The target is thiopurine S-methyltransferase from Janibacter.

Target sequence: MEIDLDFWRQAWVEGRTAFDQPRPNDLLVEHLPALGLAPGSRVLVPLCGRSVDLDHLLAAGREVVGTELSEIAVDSFFASRGLEPRVEQVGERQVYAAPGITIYQGDHFELTPHDVEGVAAVYDRASLVALPETLRDRYAEHLRSVLPAPVPMLVITFEYDEGSFEGPPLSVPVEEVERLFGATHDVDVLERVDLAARGGSSRLVEAGVRGVEEVATALRPRGA

Starting minibinder sequence: NDSDDFLEIFYGYGMVAFARTKDKDGKSYALTVFKTSEGKYVLVVIDVETEERVGIKLTEEQADKFKKVMNLDLTLEEILEIVFQ

Modelled complex:
């Protein structure tokens, strides 16, 4: 059985527009290396749902810690992939564990320092843009409280003219990311993608929102 | 034709099986089986330490064999032997 690395590289580059089904976020795929993580690093994915981004992280050899309120989403994640998690009730939460991944099913704000022990990075997509504006400060403060020190983050947000669409997903400009995390992290915009020009399926583009960008931002701990 | 099949796999739709294992020397690997919309399968093997990855085309029968053993405590060599026999 022969292995062809050139084939895999070309498949990532050339085939994206041929698919009609959900896939991992292109900005995650392109920019995860920008975090400079050691091999096998443990990544926290808040409000993770059943996202195929988790599949990408696992396939990249990461350890994944997720939080997700919906029991249906978490059950579906494991069942659709043939994974047989151990499930333990801990207070109001259920902890689903399988090799390489643990998902805390319940209220994200119940996550504890013990739950995130050894986490080396945070991947935030579909989290900040899903939170009501009034909860963003609490979200950022909670992350700081459960992690023993700031860690690198890859943050994927949308930017569009406020008022043109009520959300979610909400418009979370880089200035808001800087407001939330700038005291502990340098904020570095890696890429901006015009969603209308890229093509493919997007609720924002389908709703007629113009000028919408998907933005990848690296948050790098100060004094790390 | 084979390259067209592999192109569909890398977009992450249809990850249908996953395992973590070690080889006989204790090196850690992540094994992921993807399925394309056309029903083709690929096993992606990543060396967790080096992050080098390779893809191996599977038949449907081989993918089924992987699914049956992926939750067992087997070495990389044992999994591959079962899948590719």

All structures and binding outcomes here are computed predictions, not measurements.

Here's what Leu7Phe, Glu8Arg and Phe10Leu do to this binder: they leave predicted affinity about the same. The starting design has no reliable placement on the target. In the variant, Phe7 on the first helix packs against the target's His56, Ala59 and Ala60, Arg8 forms a salt bridge with the target's Glu30, and Leu10 finds no lasting partner. These contacts bring no clear gain, so the start remains the running best.

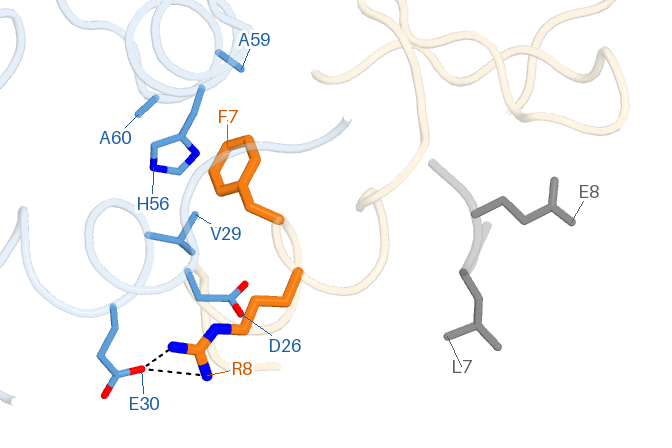
Glu8Arg and Leu7Phe near the target's Glu30, His56, Ala59 and Ala60, with the old binder overlaid on the new pose, old side chains gray, new ones orange and target residues blue. Only one of the repeated predictions is pictured each time, with dashes for its possible hydrogen bonds; some don't hold up in repeat predictions, and the text doesn't count them.

With Ala30Arg, Glu49Arg and Ile56Phe, this binder is predicted to grip the target worse. Two strand positions grow larger and a loop charge reverses. Neither design docks convincingly, so contacts cannot explain the decline.

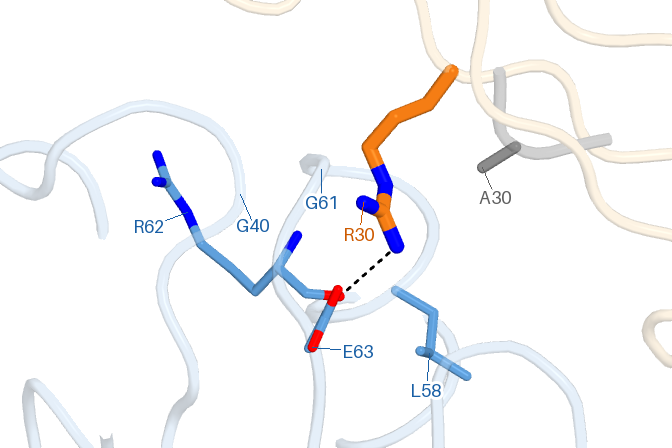
Ala30Arg with the target's Leu58, Gly61, Arg62 and Glu63.

With Ala30Glu, Glu51Arg and Ile56Ser in place, the binder is predicted to underperform the running best. All three are strand positions, and again there is no dependable pose to interpret. The starting sequence stays.

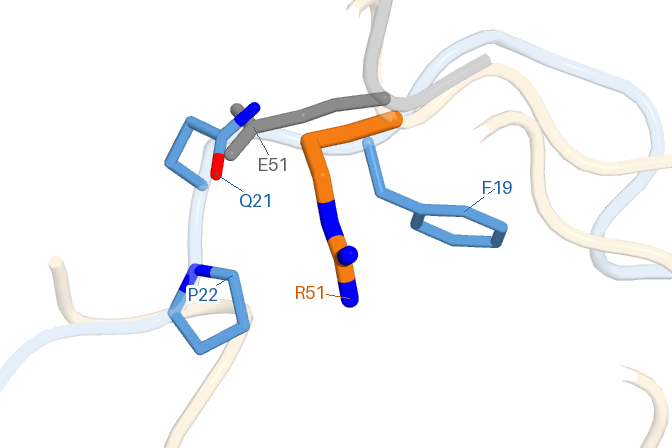
Glu51Arg near the target's Phe19, Gln21 and Pro22, with the old binder overlaid on the new pose.

Here's what Thr32Ser does to this binder: it raises predicted affinity. The binder now has a defined pose, with Ser32 on the second strand just brushing the target's Ala59. Serine keeps threonine's hydroxyl but lacks its methyl group, which may let the sheet settle closer to the target's helix. This variant becomes the running best.

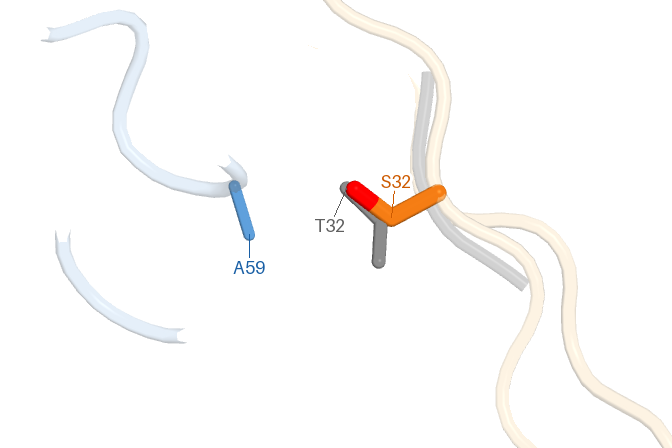
Thr32Ser beside the target's Ala59.

With Phe10Gln, Ala17Glu and Glu49Phe, this binder is expected to grip the target far worse. In the running best, these positions only graze the target's His56, Arg81 and Pro39, respectively, yet the variant has no reliable pose. Such light contacts explain little. Polar replacements for Phe10 and Ala17 might instead disturb the binder's own packing.

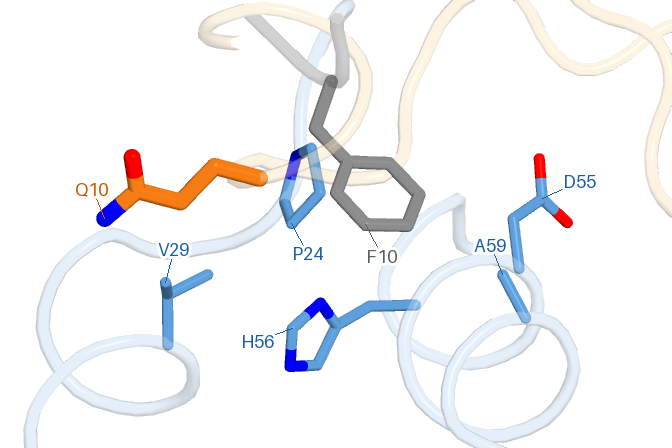
Phe10Gln overlaid on the earlier pose, near the target's Asp55, His56 and Ala59.

With Arg20Glu, Phe34Leu and Asn71Gln in place, the binder falls far below the running best in predicted binding. Before the change, Arg20 on the first strand forms a salt bridge with the target's Glu63 and packs against its Pro99. Phe34 grazes the target's Ala59, while Asn71 hydrogen-bonds to the target's Gly82 backbone and rests on its Glu84. Afterward, the docking is uncertain. Placing an acid opposite Glu63 is a plausible cause, though the three mutations cannot be separated.

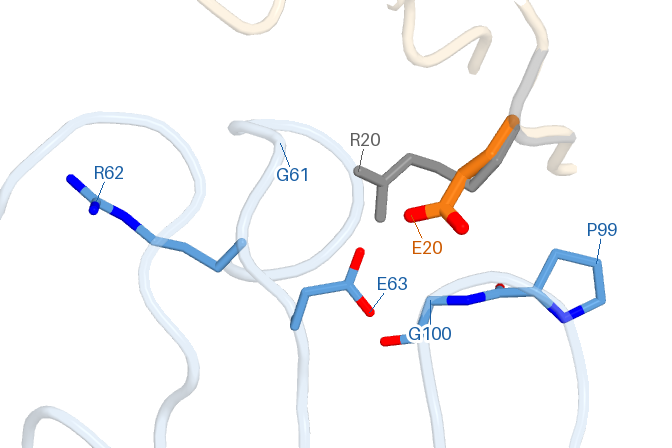
Arg20Glu overlaid on the earlier pose, near the target's Arg62, Glu63 and Pro99.

Here's what Ala30Asn does to this binder: it sharply lowers predicted affinity. Ala30, on the second strand, lightly touches the target's Leu58 and Gly61, and asparagine there leaves no settled pose. This single mutation suggests that a larger, polar side chain fits poorly where the sheet meets the end of the target's helix.

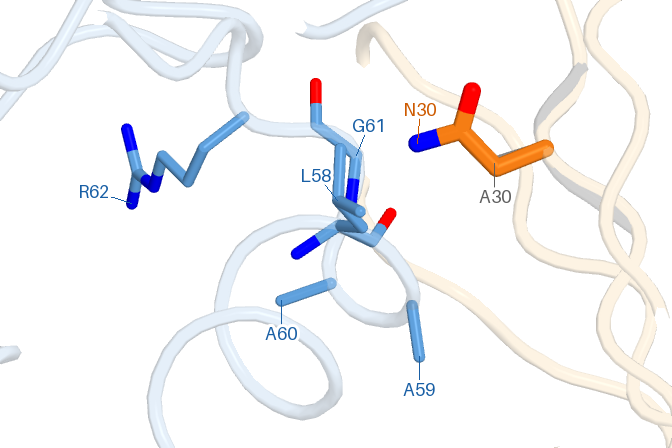
Ala30Asn overlaid on the earlier pose, beside the target's Leu58 through Arg62.

With Met15Arg, Glu49Asn and Glu51Gln, this binder's modelled grip on the target is far worse. In the running best, loop residue Met15 packs against the target's Asp55 and Glu49 skims its Pro39. Glu51, on the fourth strand, packs on that proline and pairs with the target's Arg62. The variant has no convincing placement. Neutral glutamine cannot keep the salt bridge, but the loss of methionine's packing may matter as well.

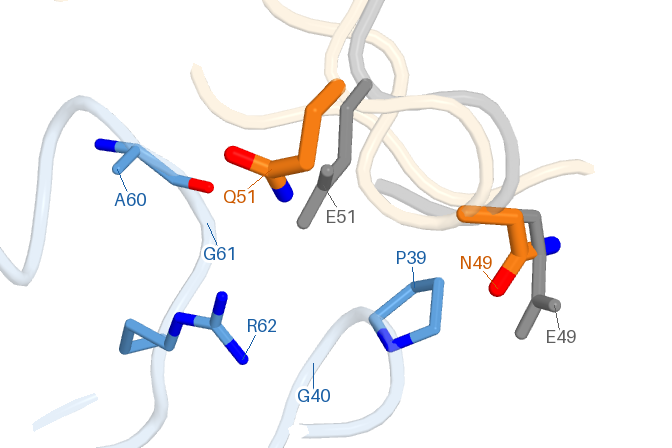
Glu51Gln and Glu49Asn overlaid on the earlier pose, near the target's Pro39, Gly40 and Arg62.

With Phe10His, Ala17Asp and Met70Trp in place, the binder is predicted to underperform the running best by a wide margin. Phe10 and Ala17 start with only glancing contacts, while loop residue Met70 packs against the target's Gly82 and Leu83. No dependable pose remains. A rigid tryptophan may not fit where flexible methionine does, although this variant also repeats the polar substitution of positions 10 and 17.

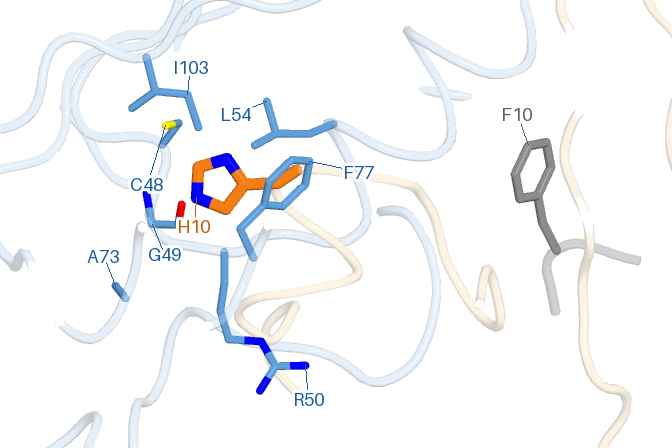
Phe10His overlaid on the earlier pose, with the target's Arg50, Leu54 and Phe77.

Here's what Met15Lys, Ala17Tyr, Phe34Trp and Val48Asn do to this binder: they greatly lower predicted affinity. Met15's packing on the target's Asp55 disappears along with the pose. So do the light contacts of Ala17 with the target's Arg81, Phe34 with its Ala59, and Val48 with its Pro39, Gly40 and Gly61. Both basic replacements for Met15 appear in weaker variants despite the nearby acid, though neither is tested alone.

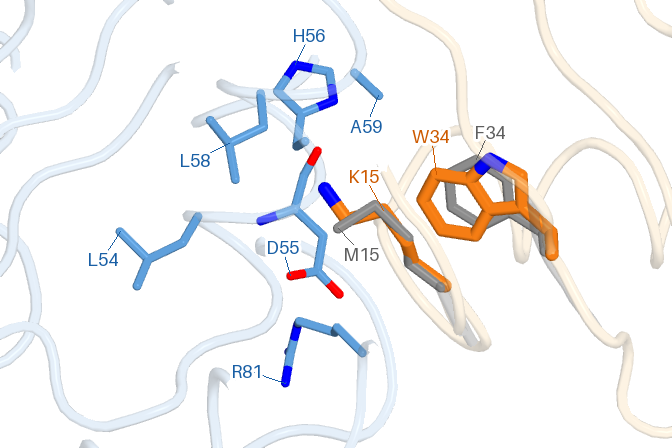
Met15Lys and Phe34Trp overlaid on the earlier pose, near the target's Asp55, Ala59 and Arg81.

With Asp5Lys, Gly12Asp and Glu60Lys, this binder is predicted to grip the target better. None of the old residues has a steady contact. Now Lys5 on the first helix forms a salt bridge with the target's Glu30, loop residue Asp12 grazes the target's Arg23, and Lys60 on the second helix still has no partner.

The pose shifts, so the binder's Asp4 packs against the target's Pro33 and His56 and hydrogen-bonds to the histidine, while Glu51 loses its salt bridge to the target's Arg62. Better charge matching may contribute, but no mutation is isolated. All three enter the running best.

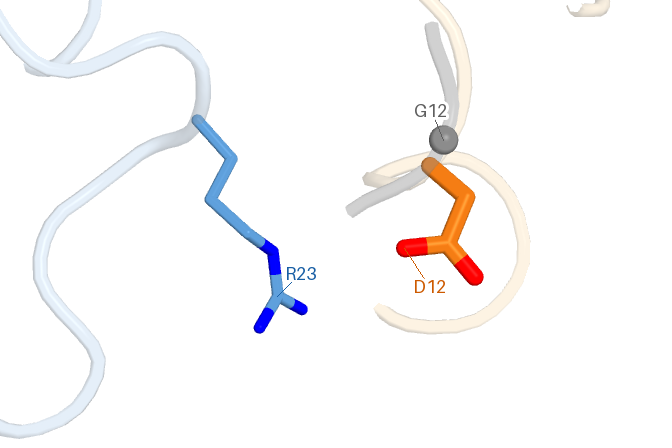
Gly12Asp beside the target's Arg23.

With Phe34Val in place, the binder lands far behind the running best in predicted binding. Phe34, on the second strand, packs against the target's Ala59 in the running best, and with valine the docking becomes uncertain. A short side chain probably cannot cover that small nonpolar patch. Leucine and tryptophan also appear only in weaker variants, consistent with a preference for phenylalanine's particular size and shape.

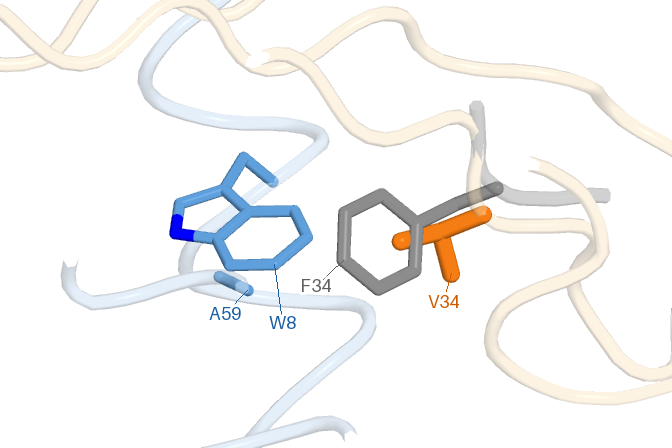
Phe34Val with the target's Trp8 and Ala59.

Here's what Asn1Gly, Ser28Asp and Ala30Asn do to this binder: they lower predicted affinity steeply. Beforehand, Asn1 packs on the target's Pro33, Ser28 has no steady contact, and Ala30 brushes the target's Leu58, Ala59 and Gly61. The variant has no reliable pose. Ala30Asn is the leading suspect, given its earlier effect alone.

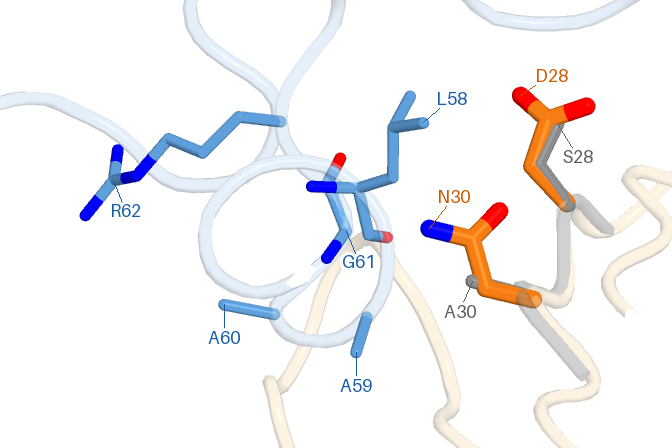
Ala30Asn and Ser28Asp overlaid on the earlier pose, near the target's Leu58, Ala59 and Gly61.

With Asp12Leu, Phe18Ile and Asn71Val, this binder is expected to grip the target far worse. The pose shifts, and position 12 grazes the target's Gln21 instead of Arg23. On the first strand, Ile18 keeps phenylalanine's contact with the target's Leu58 and adds its Leu83 and Pro99, while Arg20 gains a hydrogen bond to the Leu58 backbone.

However, Val71 has no polar side chain to replace Asn71's hydrogen bonds to the target's Gly82 and Glu84 backbone. The binder's Asp4 also loses its bond to the target's His56, and Met70 leaves Gly82. These losses may outweigh the added packing.

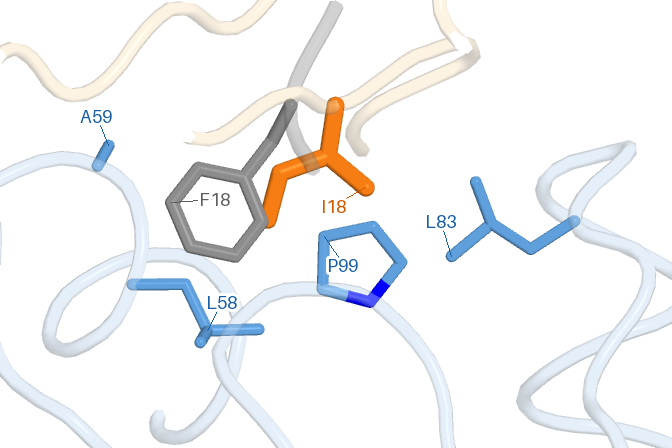
Phe18Ile among the target's Leu58, Ala59, Leu83 and Pro99.

With Gly14Pro, Phe18Leu, Ile46Val and Val48Ile in place, the binder is predicted to outperform the running best by a wide margin. Gly14 has no steady contact, whereas Pro14 packs against the target's Arg81. Leu18 retains the packing on the target's Leu58. On the third strand, Val46 only brushes the target's Ala59 and Ala60, where isoleucine packs on Ala60. Loop residue Ile48 turns valine's light touch into packing on the target's Gly61.

The binder's Tyr13 also gains the target's Pro24, Val52 and Asp55, while Asp4 loses its contacts with Pro33 and His56. Proline may stiffen the loop in a shape that presents Tyr13, though the gain belongs to the four mutations together. All are carried forward.

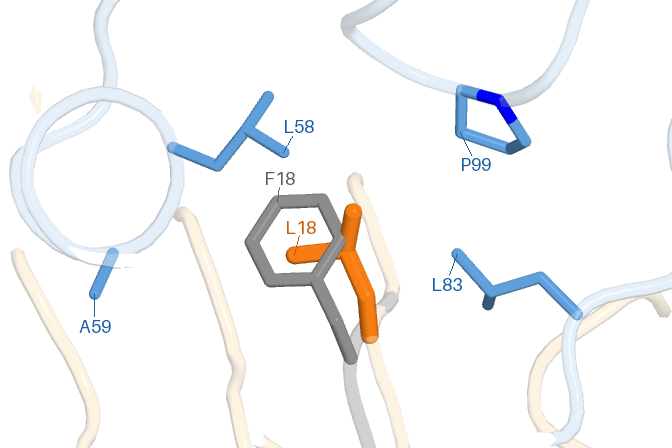
Phe18Leu among the target's Leu58, Ala59, Leu83 and Pro99.

Here's what Ala30Asn, Ile56Leu and Met70Lys do to this binder: they markedly lower predicted affinity. In a shifted pose, Asn30 hydrogen-bonds to the target's Leu58 backbone and Lys70 to its Gly82 backbone, replacing the light touches of alanine and methionine. Position 56 has no steady contact either way. The binder's Met15 and Leu18 gain packing on the target's Leu58 and Leu83, respectively. The added contacts do not explain the decline, but burying polar groups may cost more than the new bonds repay.

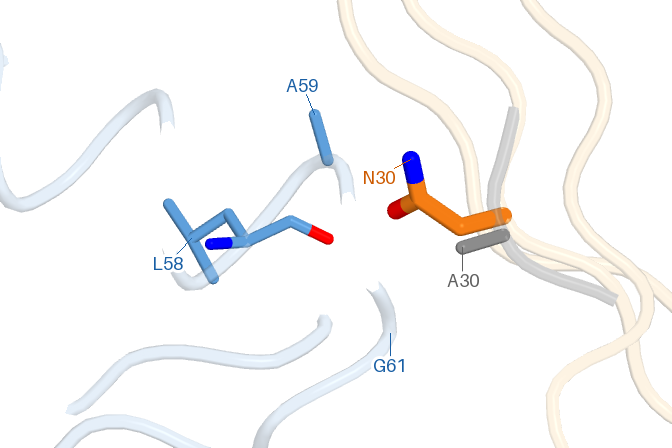
Ala30Asn beside the target's Leu58, Ala59 and Gly61.

The best design overall carries Asp5Lys, Gly12Asp, Gly14Pro, Phe18Leu, Thr32Ser, Ile46Val, Val48Ile and Glu60Lys. It has a confidently modelled interface and is predicted to bind far better than the start.

Final sequence: NDSDKFLEIFYDYPMVALARTKDKDGKSYALSVFKTSEGKYVLVVVDIETEERVGIKLTKEQADKFKKVMNLDLTLEEILEIVFQ

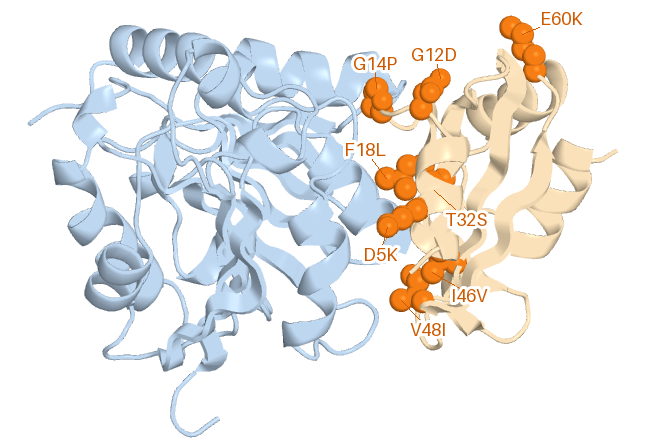
The final complex, with the target pale blue, the binder pale orange and side chains that differ from the start as orange spheres.

Against this target, the predictions favor close nonpolar packing around its Asp55 to Gly61 stretch. On the binder, that means Leu18 against the target's Leu58, aromatic Phe34 over Ala59 and Ile48 on Gly61, with small side chains at positions 30 and 32.

The favored binder loop places Tyr13 against the target's Arg23, Pro24, Val52 and Asp55, Pro14 against Arg81, and Met15 against Asp55 and Arg81. The backbones of Tyr11 and Met15 hydrogen-bond to Arg23 and Asp55, respectively. Complementary charges sit alongside: the binder's Arg20 pairs with the target's Glu63 and bonds to its Leu58 and Arg62 backbone, while Glu51 pairs with Arg62 and packs on Pro39.

The predictions most directly disfavor asparagine at binder position 30 and valine at 34. With less certainty, because the mutations come in groups, they also argue against reversing Arg20's charge, putting basic residues at 15, or replacing Met70 or Asn71.